Swapping residues in a minibinder against a bacterial transcriptional accessory protein

Target, a bacterial transcriptional accessory protein: MEDDKRPKGQINIDLKEDIAQGIYSNLAIITHSSAEFVLDFVRVMPGVPKAEVKSRIILTPEHAKRFMNALKDNISKFESMHGQIKKTDDGGPMMPMNFGGPTAQA

Starting binder: GPVPEFERMNPEALRNLAGNRAHFRALIRVLERVAERLPPRLRRALRRWIRRLKRELRSRPPSNEPPKYRVSAAVDEGGGMLIVSSQQ

The two are predicted to dock like this:
């Protein structure tokens, strides 16, 4: 993987509209080599016999581990507020995943 | 009623993505366990969809290769599904 050659300094983060729409994904594939972890997000469509990777994220092993820990911490915060996400062995049913719906507070 | 979103996933595409027959069979077994925990409407729909996957399984040649991926799946209240395959 090539080094990032952008100048170092203050970075403003902007979210362009075409990215803000997000990518719908119903299948994820996680692989690695000694140098990289690869997360492929796929959309399996009706009527189409092939499925294409819609987004590929490449992380170094250290970055993948840091991402995993950060996601775990964020999930812990979610569970503190909303109750435990029910886990079953090897991917059995969980709490409903609501990717776009608001969380109700009563 | 509304058609669960997982029924929109093309079984042939899932067969084409599977690494081998053992991987596809493992997916089907996971989905059967998922179905057991769903409300009756979604359970019936998922079991119908699993029958379509089993038909696609028959079109793959027999293989003695072990699964190359660990598979998990989740189905939400609206019938959305996420399948995750992770390299072993």
């Amino acid at each position: 993987m090539e080094d990032d050659k952008r100048p170092k300094g203050q970075i403003n983060i902007d979210l362009k509209e075409d990215i803000a729409q997000g990518i719908y994904s119903n299948l994820a594939i996680i692989t690695h080599s000694s140098a990289e972890f690869v997360l492929d997000f796929v959309r399996v469509m009706p009527g189409v016999p092939k499925a294409e990777v819609k987004s590929r994220i490449i992380l170094t092993p250290e970055h993948a581990k840091r991402f995993m820990n950060a996601l775990k911490d964020n999930i812990s915060k979610f569970e503190s507020m909303h109750g435990q996400i029910k886990k079953t062995d090897d991917g059995g049913p969980m709490m409903p995943m609501n990717f776009g719906g608001p969380t109700a507070q009563a | 009623g509304p058609v669960p979103e997982f029924e929109r996933m093309n079984p042939e595409a899932l067969r084409n993505l599977a690494g081998n027959r053992a991987h596809f069979r493992a997916l089907i077994r996971v989905l059967e366990r998922v179905a057991e925990r769903l409300p009756p409407r979604l359970r019936r729909a998922l079991r119908r969809w699993i029958r379509r996957l089993k038909r696609e399984l028959r079109s793959r040649p027999p293989s003695n290769e072990p699964p190359k991926y660990r598979v998990s799946a989740a189905v939400d209240e609206g019938g959305g599904m996420l399948i995750v395959s992770s390299q072993q």

Every structure and binding effect described here came from a model's predictions, and none was measured.

The first design combined N10S and E77D. Binder Asn10 had rested against target Val48 and hydrogen-bonded to its backbone, while Glu77 had no stable partner. Predicted binding was greatly reduced. The model could not place the binder reliably, and neither swap could be blamed individually.

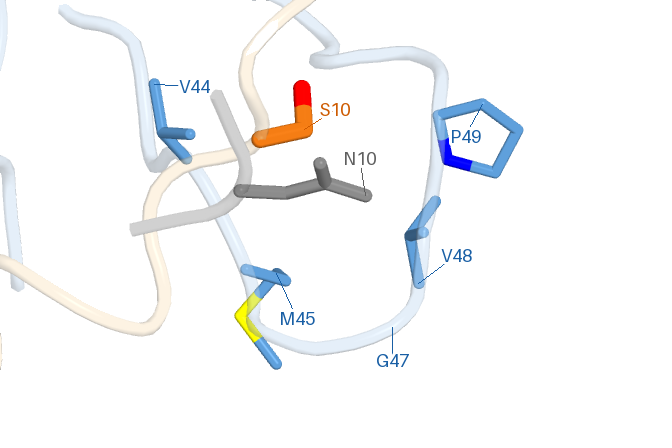
N10S overlaid on the earlier pose near target Val44, Val48 and Pro49, with the old side chain gray, the new one orange and target residues blue. Each close-up shows one of several predicted models, with close polar atoms joined by dashes; a bond that most other predictions lack is treated as absent in the text.

R37S and A73Y came next. Binder Arg37, in the second helix, had grazed target Thr88, and Ala73, in the first strand, had no lasting contact. Computed binding went down sharply, leaving no dependable pose. Such sparse contacts did not explain the loss.

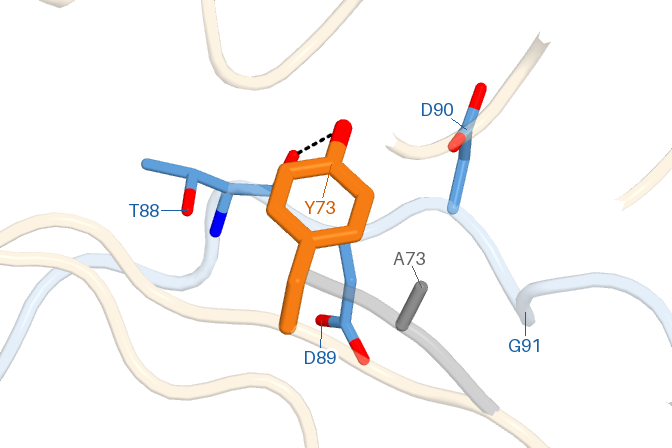
A73Y beside target Thr88 to Gly91.

N10S returned with S85L. Binder Asn10 had held target Val48, and Ser85, in the second strand, had formed backbone hydrogen bonds with target Ala28 and Ile30. Predicted binding was essentially unchanged. Leu85 kept those bonds and added packing against target Leu27 and Ile29, but Ser10 lost the Val48 bond, and the binder's first helix lost contacts with target Pro49. Gain and loss may have cancelled.

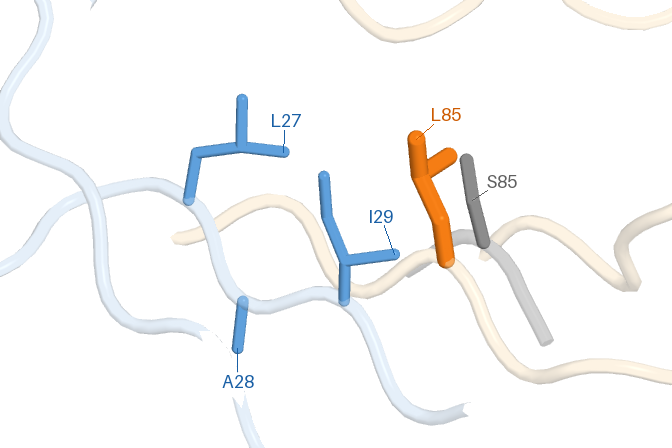
S85L with target Leu27, Ala28 and Ile29.

Another design paired M9Y with V34T. Binder Met9 had lain against target Asn26 and Val44, while Val34, in the second helix, had no regular partner. Computed binding fell steeply, and no reliable complex emerged. Tyrosine may have fitted poorly, or polar threonine may have unsettled the helix.

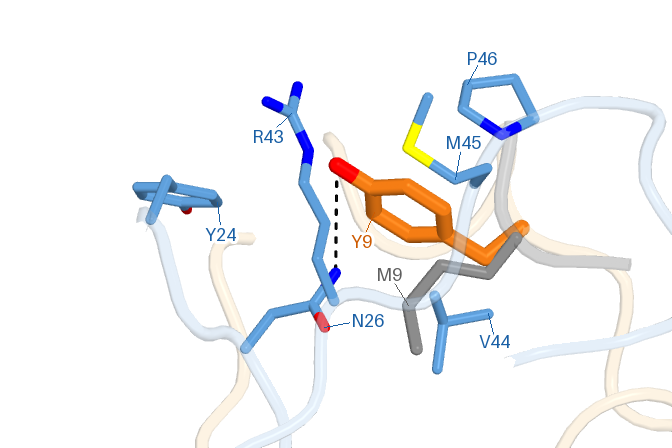
M9Y near target Tyr24, Asn26, Val44 and Pro46.

S85L was then tried alone, at the position whose backbone paired with target Ala28 and Ile30. Predicted binding was improved, and this design became the template, the base for further swaps. The pose shifted, Leu85 met target Leu27 and Ile29, and binder Gln87 gained packing on target His32. Neighboring side chains along a strand point to opposite faces, so leucine could probably cover the hydrophobic Leu27 and Ile29 while preserving the backbone pairing. The comparison also suggested that N10S had masked this benefit earlier.

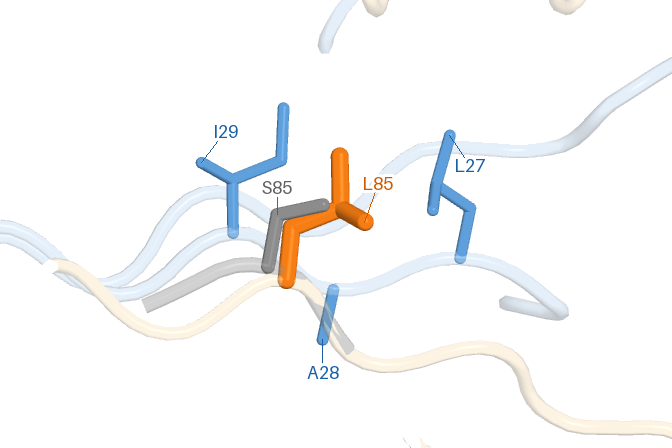
S85L alongside target Leu27 to Ile29.

S72R and A73N changed the binder's first strand, where Ser72 had no stable contact and Ala73 only brushed target Thr88. Computed binding went far down, without a trustworthy pose. The contacts offered no explanation.

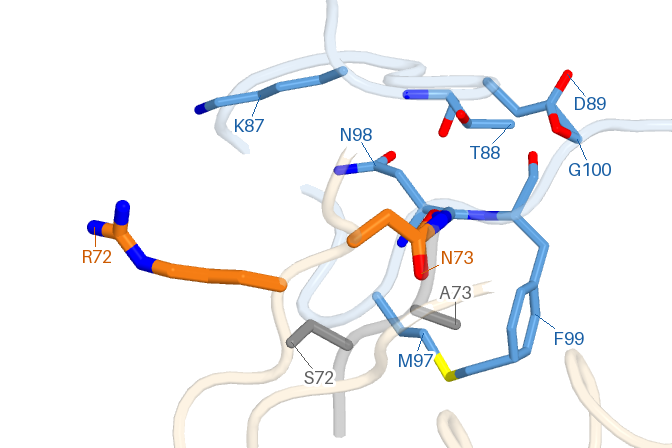
S72R and A73N near target Lys87 to Asp89 and Met97 to Gly100.

M9E was combined with A13G. In the starting pose, binder Met9 had touched target Asn26 and Val44, and Ala13, in the first helix, had touched target Pro49 and Lys50. Predicted binding was severely reduced, and the binder's placement became uncertain. A charge beside valine or a helix-loosening glycine could each have been responsible.

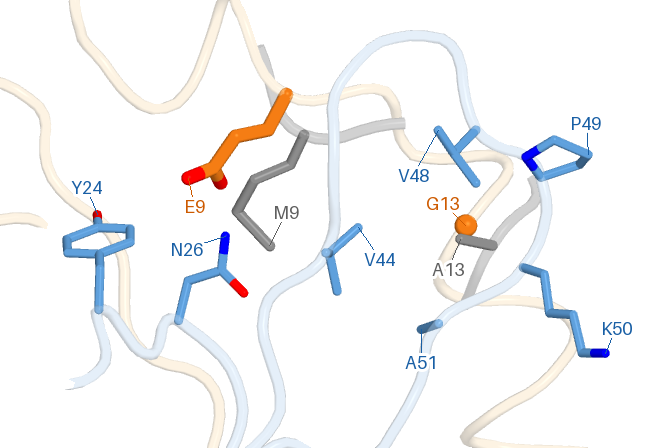
M9E and A13G overlaid on the earlier pose, near target Asn26, Val44, Pro49 and Lys50.

The next design carried L17V and L82F. Binder Leu17, in the first helix, had contacted target Leu27 and Ile29, and Leu82, in the second strand, target Asn26 and Leu27. Computed binding went up, and both swaps entered the template. In a shifted pose, Val17 kept the same partners, while Phe82 spread across target Ser25 to Ala28. Binder Ala13 and Asn16 picked up target Ala51, although Leu85 left target Leu27. The broad ring plausibly covered more of the strand, but neither swap was tested alone.

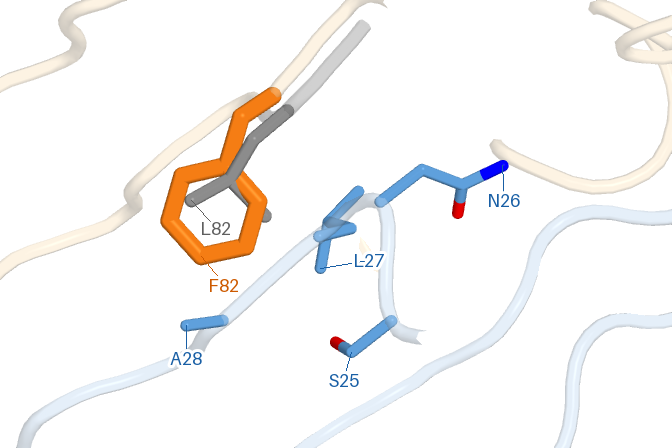
L82F against target Ser25 to Ala28.

V71P altered a first-strand binder residue that had only skimmed target Gly92. Predicted binding was heavily reduced, with no credible pose. Proline lacks a backbone amide hydrogen and restricts the chain, so it probably disrupted the binder's own strand.

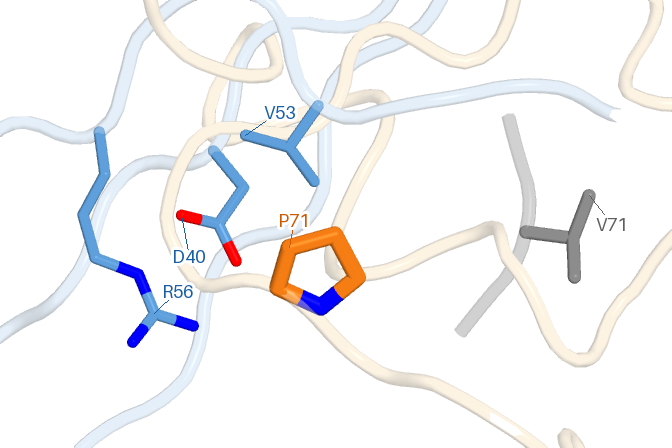
V71P overlaid on the earlier pose, with target Asp40, Val53 and Arg56.

E77F replaced a binder loop glutamate that, in this template, formed a salt bridge with target Lys86. Computed binding dropped a long way, and the model found no convincing arrangement. Phenylalanine could not keep the salt bridge. However, the earlier design containing E77D had kept the charge and also fared badly, so the loop's shape may have mattered too.

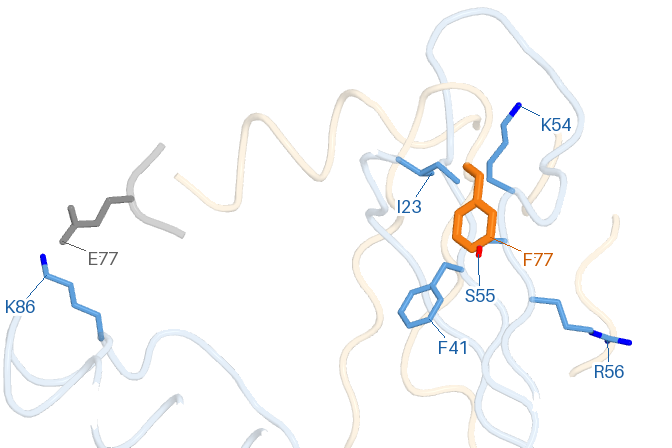
E77F overlaid on the earlier pose, near target Phe41, Arg56 and Lys86.

V84L and Q87S both lay in the binder's second strand. Val84 had touched target Ile30, while Gln87 had packed against target Thr31 and His32 and hydrogen-bonded to the backbones of Ile30 and His32. Predicted binding was reduced. Leu84 added target Ala28, but Ser87 lost His32 entirely. Serine's short reach was a likely cause, though the leucine could have contributed.

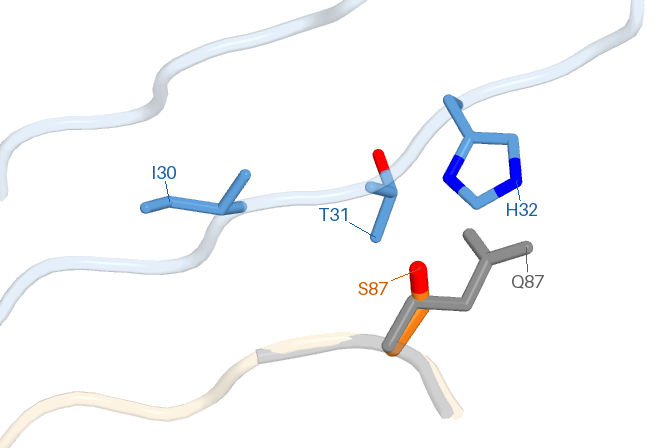
Q87S beside target Ile30, Thr31 and His32.

R8E reversed the charge of a binder loop residue lying against target Pro46. Computed binding stayed about level. Glu8 made the same contact, suggesting that charge mattered little beside this uncharged ring.

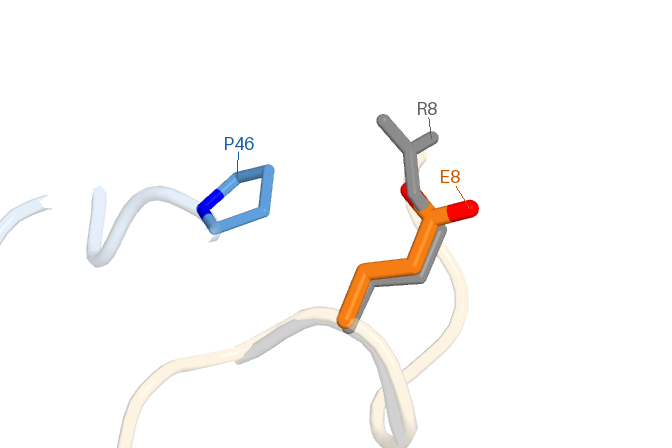
R8E next to target Pro46.

L38T changed a binder loop residue with no persistent target contact. Predicted binding was much the same. Thr38 also stayed clear of the target, which probably explained the indifference.

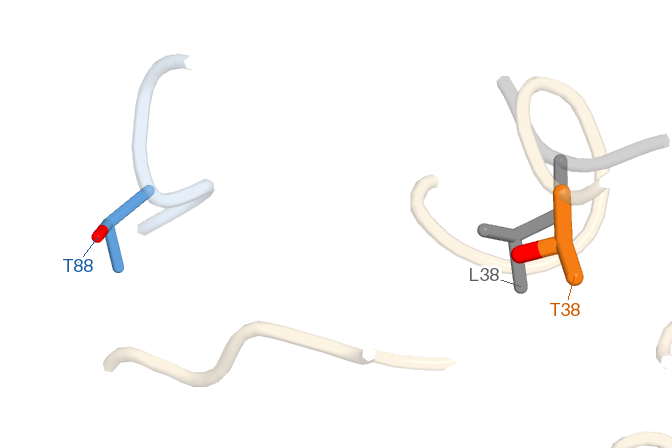
L38T with target Thr88.

M9F was paired with Q87S. Binder Met9 had contacted target Asn26 and Val44, and Gln87 target Ile30 to His32. Computed binding went down. Phe9 kept methionine's partners, but Ser87 again lost His32, binder Asn10 lost its bond to target Val48, and Ala13 left target Ala51. The repeat cast more suspicion on Q87S without isolating it.

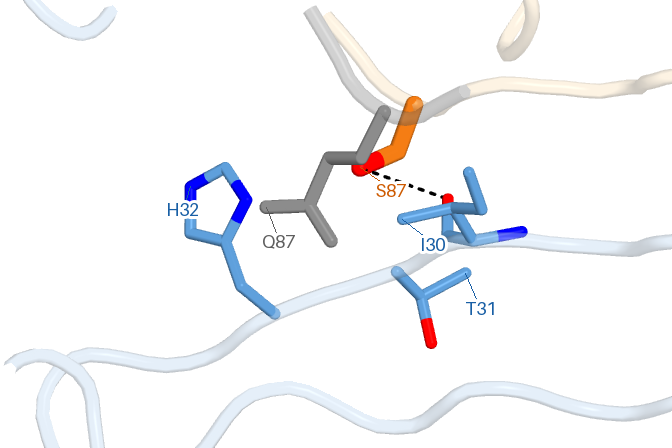
Q87S along target Ile30 to His32.

A13E and Y69F followed. Binder Ala13 had nestled against target Pro49, Lys50 and Ala51, and Tyr69, in the first strand, against target Ile29. Predicted binding was reduced. Phe69 kept Ile29 and added target Thr31, but Glu13 only grazed the target loop, and binder Asn10 lost its Val48 bond. A long, charged side chain may have prevented the loop from settling closely against the helix.

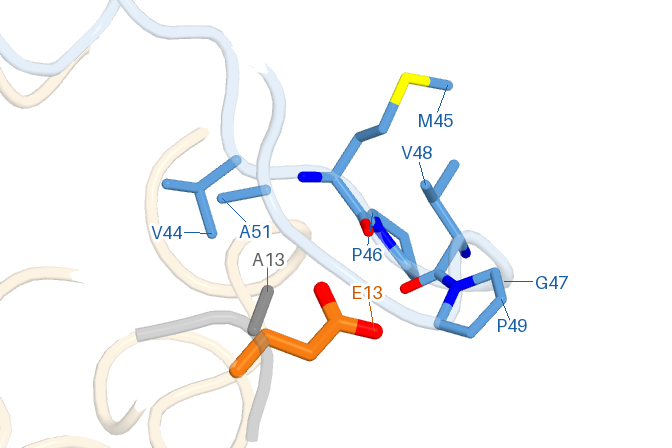
A13E beside the target loop, including Val44, Val48, Pro49 and Ala51.

V17K came with the reversion F82L. Binder Val17 had touched target Leu27 and Ile29, and Phe82 had spanned target Ser25 to Ala28. Computed binding went down markedly. Lys17 retained only Ile29, Leu82 only Asn26 and Leu27, and binder Asn10 and Val84 lost contacts too. Since earlier templates had tolerated Leu82, a charge on the hydrophobic patch seemed the likelier main cause.

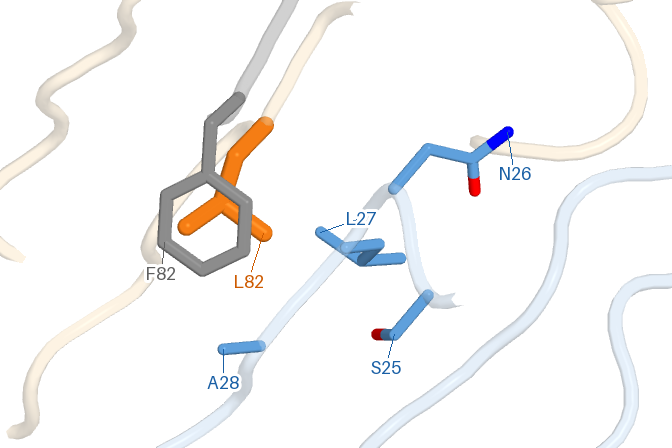
F82L against target Ser25 to Ala28.

R37Y was combined with G80R. Binder Arg37 had brushed target Lys87 and Asp89, and Gly80, in the second strand, had grazed target Tyr24. Predicted binding was improved, and both swaps joined the template. The pose shifted, yet Tyr37 found no stable partner and Arg80 still only skimmed Tyr24. The contacts did not account for the gain.

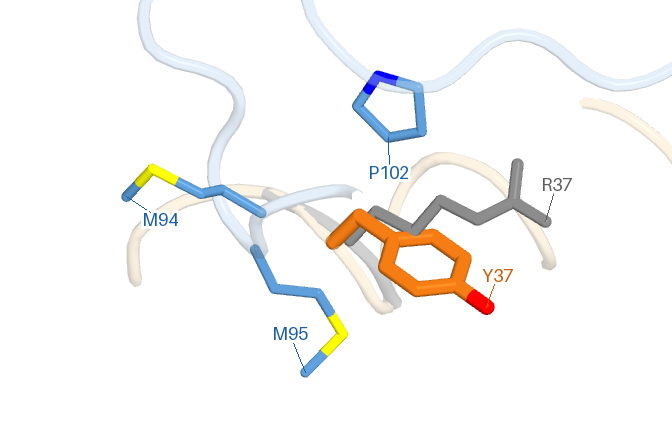
R37Y near target Met94, Met95 and Pro102, with the old binder overlaid on the new pose.

That design was the best overall. It carried L17V, R37Y, G80R, L82F and S85L, and its predicted binding was greatly improved over the start, with a confidently modelled interface.

Final binder: GPVPEFERMNPEALRNVAGNRAHFRALIRVLERVAEYLPPRLRRALRRWIRRLKRELRSRPPSNEPPKYRVSAAVDEGGRMFIVLSQQ

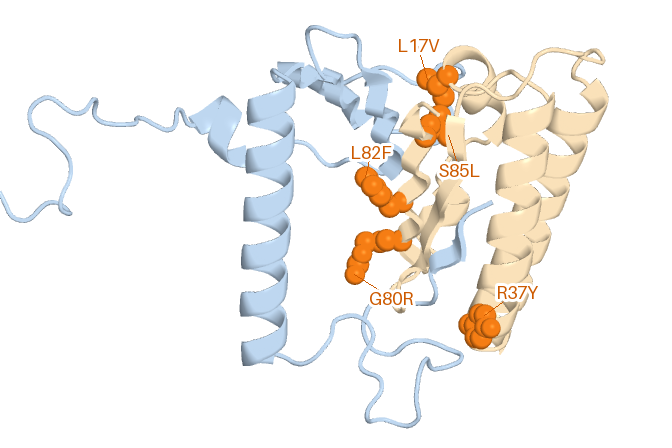
The final complex, with the target pale blue, the binder pale orange and side chains that differ from the start as orange spheres.

For this target, the predictions favored a binder strand paired with the target's Asn26 to His32 stretch, through backbone hydrogen bonds from binder positions 83, 85 and 87. Leucine at 85 was the clearest single gain. Together with Val17, Tyr69, Ile83 and Val84, it gave hydrophobic cover to target Leu27, Ile29 and Ile30. The best designs also had an aromatic ring at 82 and a glutamine at 87 long enough to reach target His32.

At the target's Val44 to Ala51 loop, the predictions favored methionine at binder position 9, a hydrogen-bonding asparagine at 10 and a small alanine at 13, with Asn16 bonding to the target backbone. Positions 8 and 38 tolerated the swaps tried. Proline at 71 and phenylalanine at 77 were strongly disfavored. On the weaker evidence of paired swaps, the predictions also argued against charges at 9, 13 and 17, serine at 87, and larger residues at 73.